Mutations in a minibinder designed against a Streptomyces DUF5753 protein

A glycine, the one residue with no side chain, lies in the strand through which this target, a DUF5753 domain-containing protein from Streptomyces, met a 63-residue minibinder. All structures and effects described here came from computational prediction, and none was confirmed by experiment.

Target sequence: MDRAKLPLFFQDFALIEAEAISRMCYEPLLIPGLLQTENYARALFSAHCPPLGEEMIDQNVEARLSRQKLLTRTPPVETCFIIGETALKSMAGSIEVVRGQLQHLLKQGEMRNIEIQVMPSDRGFHPGLNGPVVLMETMEHRQVGYIESQGVGLVITDPAQVSGFALRYGKLRTQALNAEDSAQLIERVAGDT

Starting binder sequence: MKQYAVKAYHYEGGEFKAMLSTYFPTDDEDEIERRVEEMRRRAREMFGDNFELKLEEAFLEHI

The predicted pose of the binder on its target:
């Protein structure tokens, strides 16, 4: 049996993401990185602890924006996002930054390969209270899970663990607002800000 | 100051199974050593002896 050695770069989150054919993301407290405006990302990195220097902030913002080319890639990737209502209302920097970010979500949600749902704050206990999760399928049809907390990330390929994340995401999807109602909520929050 | 990642790659039978990562900015070589050793201990707890560490310059990319 000839065992092909997988390239190391397809084992890192960002490189796996670049090869995805589908990507499902739950983010309860922040706007997901693929959907961030430059000003929102800059505000986020400016709040990093320990503080980052200006050049490092610039580099991280540029890297964040470069990742977003995934959304317009040929062939397309199917992306789904469930965003916590709290994330929409958090003051990242200034009111202008938040409004711009929310308007950007509305525009991105018009793309055929981007589905944006909002998890309302009134949903009591649900599986998403344990934090953010990303699920991806690669062009080679590998199923990959990713979780992150406090600067520590974990990429997981074990089928049982990935299946558990998929079950949780499915439950979150049924409790979130549908895409149309989500867009209406985002528009209302943007108007109130 | 540079931003680093320490990554622990776990394989079983030559097949990639998991990757644990942490990111930190620093210009302190002693902090780099502490972070590498901390990751080594964490990776050993999670994966036993079946992991490889890599230190690299990196960006904060994942959320």
């Amino acid at each position: 049996m000839d065992r092909a050695k997988l390239p190391l770069f397809f084992q890192d989150f960002a490189l796996i993401e670049a090869e995805a054919i589908s990507r499902m993301c739950y983010e309860p407290l922040l706007i997901p990185g693929l959907l961030q405006t430059e000003n929102y990302a800059r505000a986020l990195f400016s709040a990093h602890c320990p503080p980052l220097g200006e050049e490092m902030i610039d580099q991280n913002v540029e890297a964040r924006l470069s990742r977003q080319k995934l959304l317009t890639r040929t062939p397309p990737v199917e992306t789904c996002f469930i965003i916590g209502e709290t994330a929409l209302k958090s003051m990242a920097g200034s009111i202008e930054v938040v409004r711009g970010q929310l308007q950007h979500l509305l525009k991105q949600g018009e793309m055929r390969n981007i589905e944006i749902q909002v998890m309302p704050s009134d949903r009591g206990f649900h599986p998403g209270l344990n934090g953010p999760v990303v699920l991806m399928e690669t062009m080679e049809h590998r199923q990959v899970g990713y979780i992150e907390s406090q600067g520590v990330g974990l990429v997981i390929t074990d089928p049982a663990q990935v299946s558990g994340f998929a079950l949780r995401y499915g439950k979150l999807r049924t409790q979130a607002l549908n895409a149309e109602d989500s867009a209406q909520l985002i528009e209302r929050v943007a108007g109130d800000t | 100051m540079k931003q680093y990642a320490v990554k622990a790659y776990h394989y079983e039978g030559g097949e990639f199974k998991a990757m644990l990562s942490t990111y930190f900015p620093t210009d302190d070589e002693d902090e780099i050593e502490r972070r590498v050793e901390e990751m080594r201990r964490r990776a050993r707890e999670m994966f036993g002896d079946n992991f490889e560490l890599k230190l690299e310059e990196a960006f904060l990319e994942h959320i």

The binder's second strand paired with target Gly153, Val155 and Thr157, while its tail lay against neighbouring target helices. Each variant was built on and compared with the parent sequence, meaning the best design up to that point. Mutated residues always belong to the binder.

Q3A/K7R/Y9F/R42Y altered Gln3, which hydrogen-bonded to target Asn60; Lys7 and Tyr9, which made a salt bridge and a hydrogen bond to target Asp12; and Arg42, which grazed target Val152. The variant was predicted to bind more weakly. Arg7 kept the salt bridge, but Ala3 and Phe9 lacked the groups needed for the two hydrogen bonds, a possible cost.

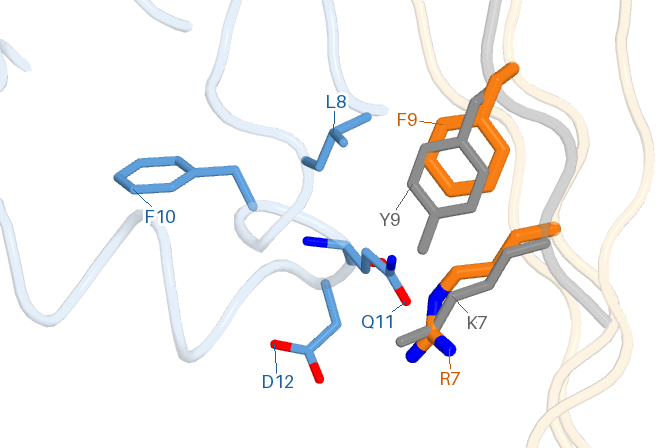
Y9F and K7R near target Leu8, Gln11 and Asp12, with old side chains gray, new ones orange and target residues blue. Throughout, dashed lines are the polar contacts of just the one model drawn; only those that persist from model to model count as bonds in the text.

In K17T/I63W, the old Lys17 paired through its backbone with target Thr157, and Ile63 rested on target Pro132 and Glu148. Predicted binding was far weaker. Thr17 preserved the pairing, whereas Trp63 reached target Gly33 and Leu44 as well as Glu148. The bulky indole may have repositioned the tail unfavorably.

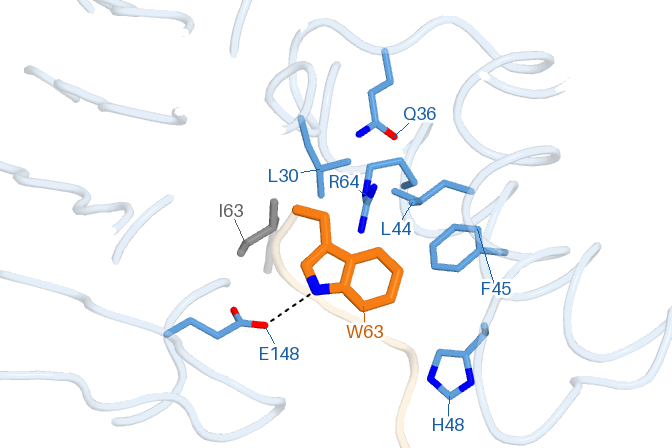
I63W among target Leu44, Phe45 and Glu148.

R42D/F59Y reversed the charge of the marginal Arg42 and added a hydroxyl to Phe59, which lay on target Gln59 and Ala63. Predicted binding was essentially unchanged. Tyr59 kept both contacts and Asp42 had no steady partner, suggesting that the arginine had contributed little.

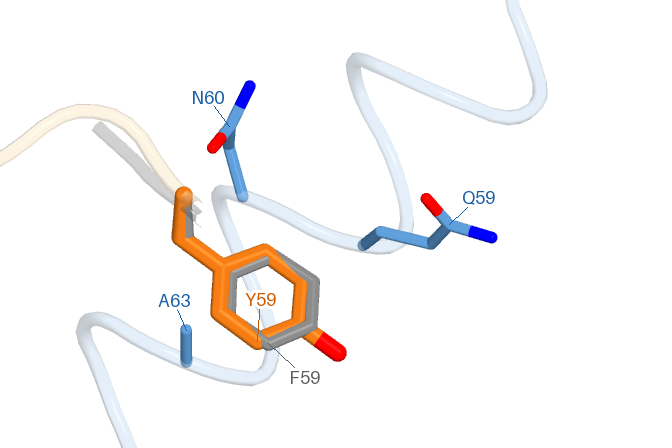
F59Y beside target Gln59, Asn60 and Ala63.

F16L/F59N removed that same ring along with Phe16, which covered target Gln11, Val155 and Thr157. This pair was predicted to bind more weakly. Leu16 no longer packed against Val155 or Thr157, and Asn59 only brushed target Asn60. Either loss of buried surface could have been responsible.

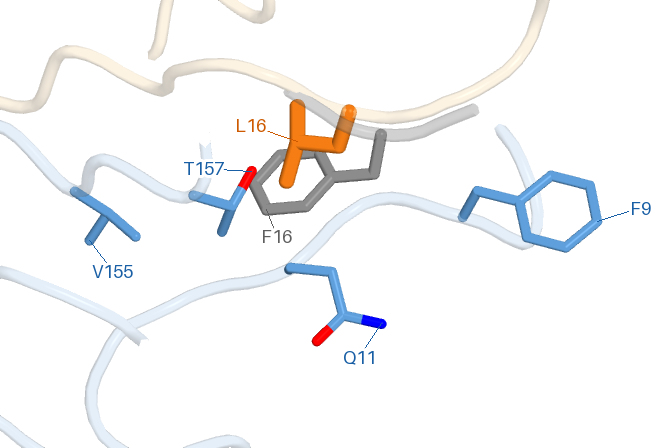
F16L near target Gln11, Val155 and Thr157.

Y9P/M19R/S21T/P25A changed Tyr9, at target Leu8, Gln11 and Asp12; Met19 and Ser21, paired with target Val155 and Gly153; and Pro25, against target His48, Leu52 and Met56. Weaker binding was predicted. Strand pairing survived, but Pro9 made no lasting contact, Ala25 retained only Met56, and binder Lys7 lost its salt bridge. The cost could not be assigned to one mutation.

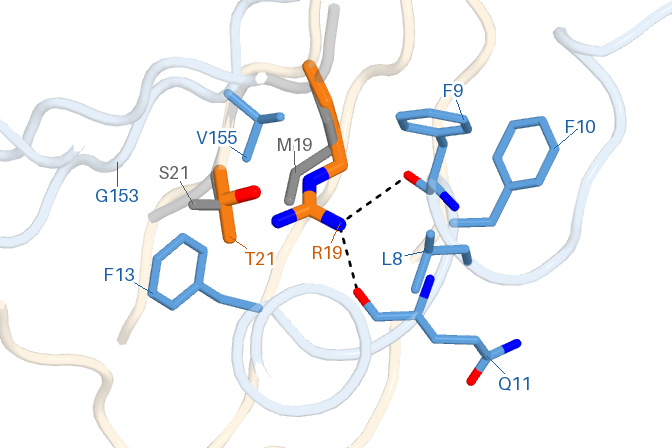
M19R and S21T near target Gln11, Gly153 and Val155.

T22E/I63P replaced Thr22, hydrogen-bonded to the backbone of target Gly151, and Ile63, on target Pro132 and Glu148. The variant was predicted to bind more tightly and became the parent sequence. Glu22 gave up the hydrogen bond, while Pro63 settled against target Phe13 and Tyr146. Proline's compact, rigid ring packs well on aromatic rings, which may explain the gain.

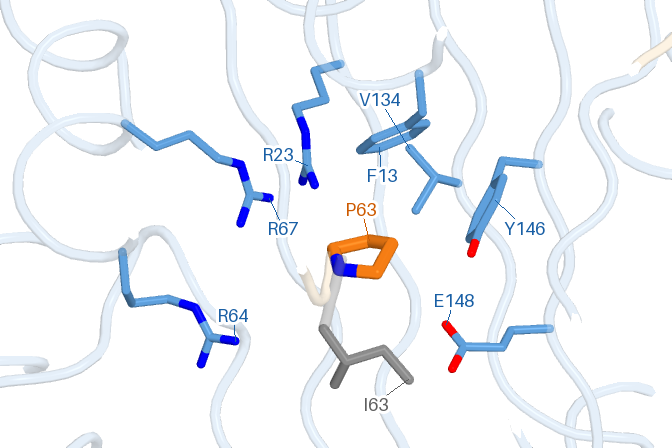
I63P near target Phe13, Tyr146 and Glu148.

F59N, this time alone, took the phenyl ring off target Gln59 and Ala63. Tighter binding was predicted, and the mutation was carried forward. Asn59 touched only Ala63, but binder Glu61 now formed a salt bridge with target Arg64, perhaps because the tail could lie closer. In hindsight, F16L was the likelier liability in F16L/F59N, although the parent sequence had since changed.

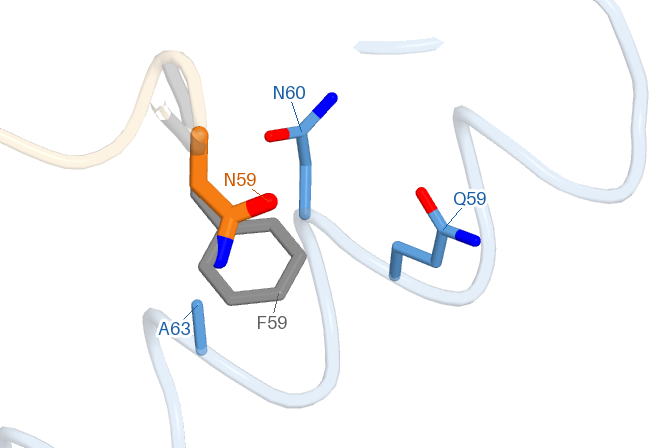
F59N beside target Gln59, Asn60 and Ala63.

R42L exchanged Arg42, by now packed on target Val152, for a hydrophobic residue. The variant was predicted to bind about as tightly as the parent sequence. Leu42 scarcely reached the valine, again suggesting a peripheral position.

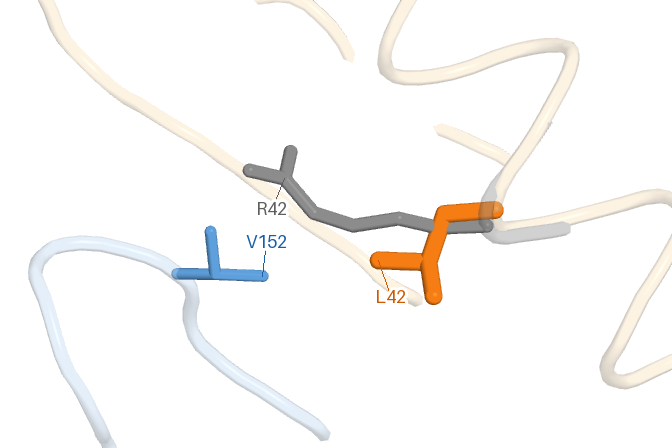
R42L opposite target Val152.

Y9P/E61D altered Tyr9, resting on target Gln11, and Glu61, salt-bridged to target Arg64 and Arg67. The prediction showed no clear change in binding, and neither mutation was adopted. Pro9 still touched Gln11 and Asp61 kept both bridges, so the shorter acid appeared to suffice.

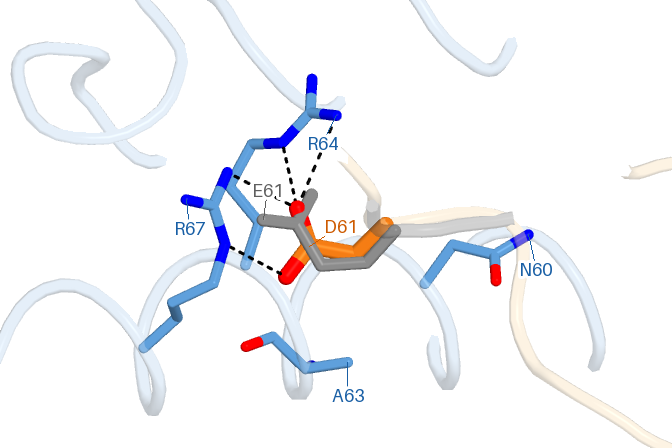
E61D with target Ala63, Arg64 and Arg67.

A18M/N59H enlarged Ala18, at the fringe of target Val155, and Asn59, on target Ala63. Binding was predicted to be far weaker. The binder could not be placed reliably on the target, so there were no contacts from which to infer a cause.

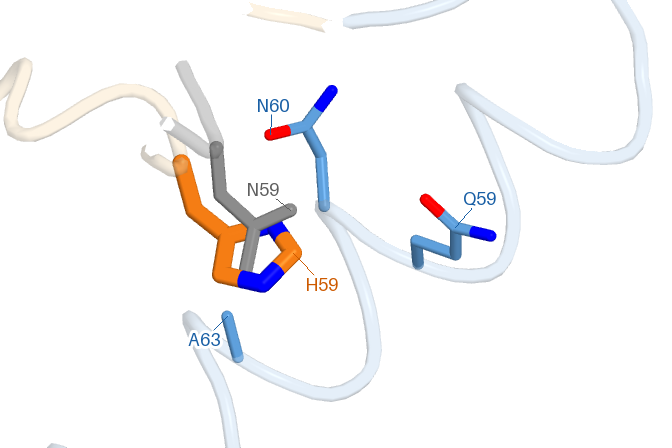
N59H near target Gln59, Asn60 and Ala63.

M1W/K17S/N59S/L60S changed Met1, on target Met56; Lys17, paired with target Thr157; Asn59, on target Ala63; and Leu60, against target His48, Leu52 and Asn60. This variant was predicted to bind much more weakly. Trp1 added target Glu55 and Ser17 kept the pairing, but the two tail serines made almost no contact. Loss of the leucine's hydrophobic packing was a plausible cause.

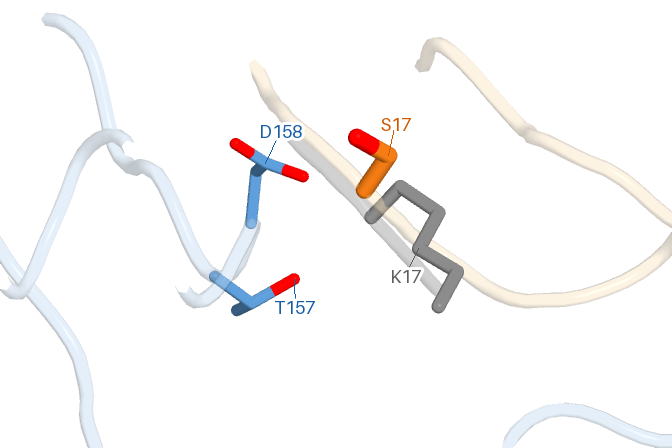
K17S beside target Thr157 and Asp158.

F16V/K17F/L60I/H62T replaced Phe16, on target Val155 and Thr157; the adjacent Lys17, also at Thr157; Leu60, at target His48, Leu52 and Asn60; and His62, which skimmed target Arg67, Tyr146 and Glu148. A large drop in binding was predicted. Val16 lost its packing on the target strand, Phe17 kept only part of the hydrogen bonding, and Ile60 traded Leu52 for target Phe45. New hydrogen bonds from Thr62 to target Arg64 and Arg67 apparently did not compensate.

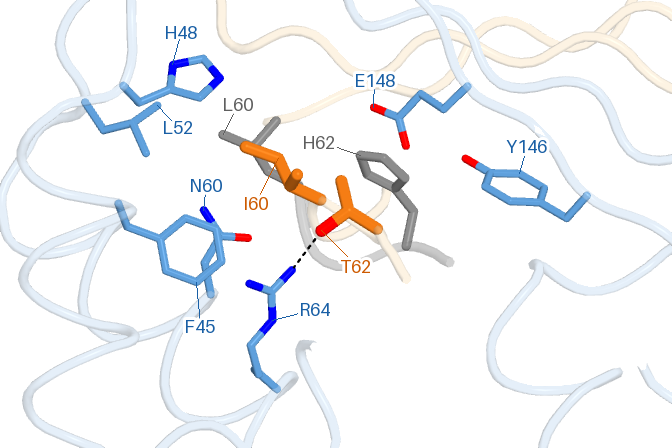
L60I and H62T near target Phe45, His48, Leu52 and Arg64.

P25V substituted the proline lying against target His48, Pro50 and Leu52. Predicted binding stayed level, and the parent sequence was retained. Val25 met the same three residues, as might be expected of a nonpolar side chain of similar size.

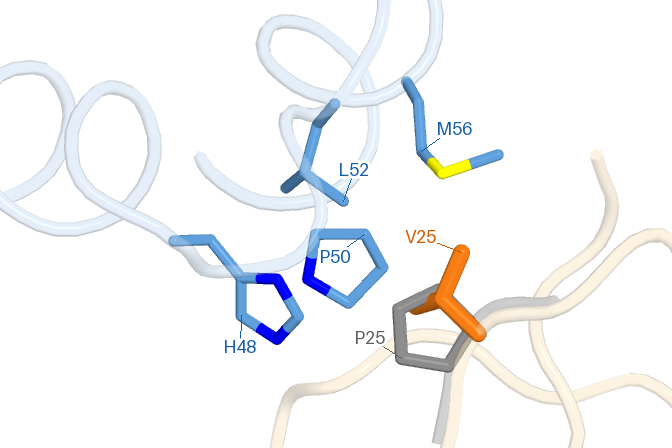
P25V against target His48, Pro50 and Leu52.

S21V/P25V/M46K/E61D combined that substitution with changes to Ser21, paired with target Gly153; Met46, on target Leu154; and Glu61, bridging target Arg64 and Arg67. The combination was predicted to bind more tightly, and all four mutations entered the parent sequence. Val21 added packing over Gly153, while the other three kept their partners. Valine favors strands and could fill the space a glycine leaves, making it a reasonable but unisolated source of the gain.

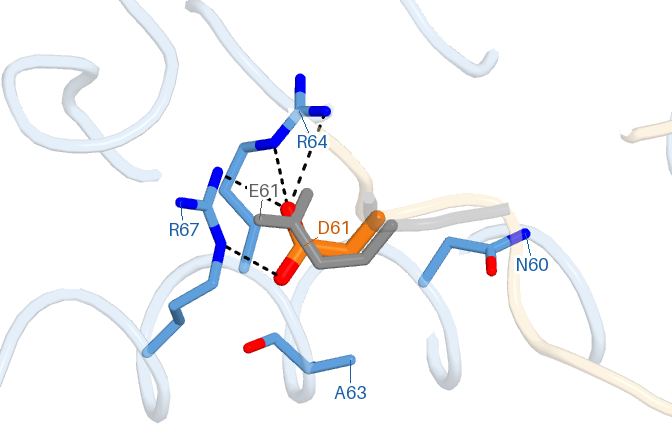
E61D facing target Ala63, Arg64 and Arg67.

E22T restored the original threonine where Glu22 lightly touched target Gly151 and Val152. No real difference in binding was predicted, so Glu22 stayed. Thr22 grazed Gly151 without recovering its hydrogen bond. This indifference pointed to I63P as the more probable contributor in T22E/I63P.

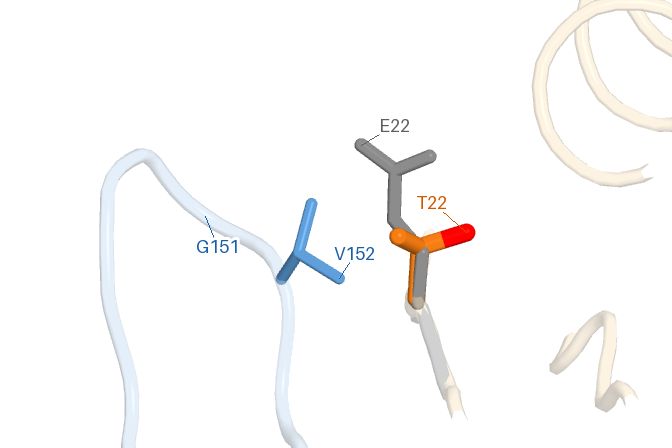
E22T near target Gly151 and Val152.

Q3F/H62E replaced Gln3, which lay on target Met56 and hydrogen-bonded to target Asn60, and His62, loosely placed near target Arg64, Arg67, Tyr146 and Glu148. The variant was predicted to bind more weakly. Glu62 formed no salt bridge, while Phe3 lost the hydrogen bond and packed on target Leu52, Met56 and Asn60. Binder Leu60 shifted from target His48, Leu52 and Asn60 to Phe45, possibly displaced by the new ring.

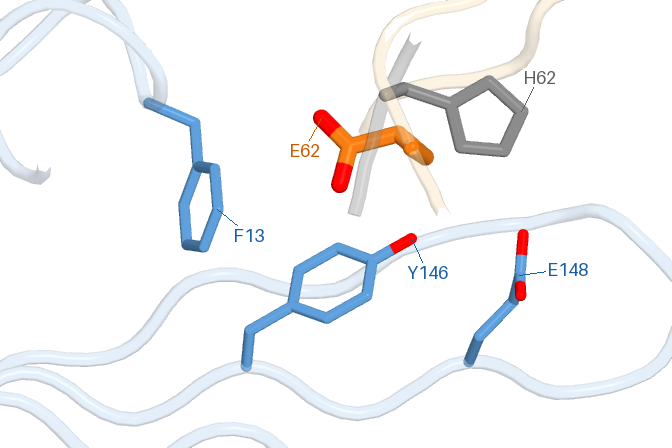
H62E near target Phe13, Tyr146 and Glu148.

Y11S/R42Y changed Tyr11, hydrogen-bonded to target Gln11, and Arg42, on target Val152. Binding was predicted to weaken. Ser11 had no steady contact, probably being too short, and although Tyr42 packed on Val152, binder Lys46 left target Leu154. Either change could have contributed.

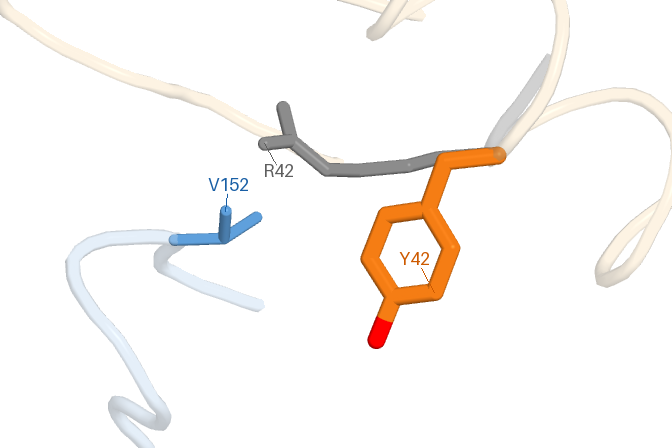
R42Y against target Val152.

The best design overall carried S21V/T22E/P25V/M46K/F59N/E61D/I63P. It was predicted to bind far more tightly than the starting binder, with a confidently modelled interface.

Final binder sequence: MKQYAVKAYHYEGGEFKAMLVEYFVTDDEDEIERRVEEMRRRAREKFGDNFELKLEEANLDHP

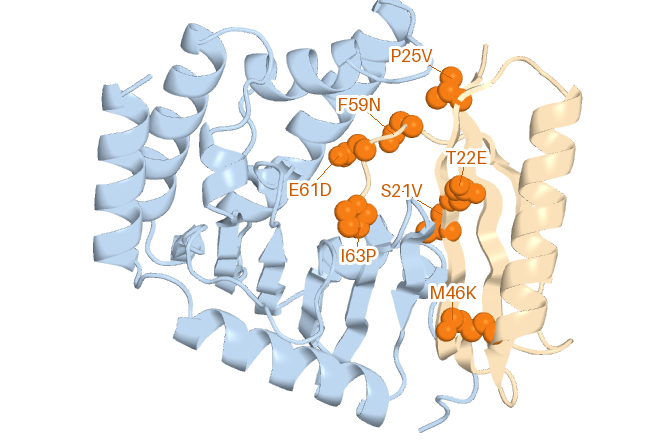
The final complex, with the target pale blue, the binder pale orange and side chains that differ from the start as orange spheres.

Taken together, the predictions favored a binder strand paired through positions 17, 19 and 21 with target Thr157, Val155 and Gly153, with valine over the glycine and a large aromatic residue at 16. They favored a compact nonpolar residue at binder position 25 and leucine at 60 against target His48 and Leu52, an acid at 61 for target Arg64 and Arg67, and proline at 63 against target Phe13 and Tyr146. Asparagine was preferred to phenylalanine at binder position 59 when tested alone, and binder Gln3 and Tyr11 supplied hydrogen bonds to target Asn60 and Gln11. Binder position 22 accepted threonine or glutamate, and 42 tolerated aspartate or leucine.

The changes to avoid, inferred only from combined mutations, were shrinking binder Phe16, replacing Leu60, removing the hydrogen-bonding groups of Gln3 or Tyr11, and introducing tryptophan at 63, tyrosine at 42, or methionine at 18 together with histidine at 59.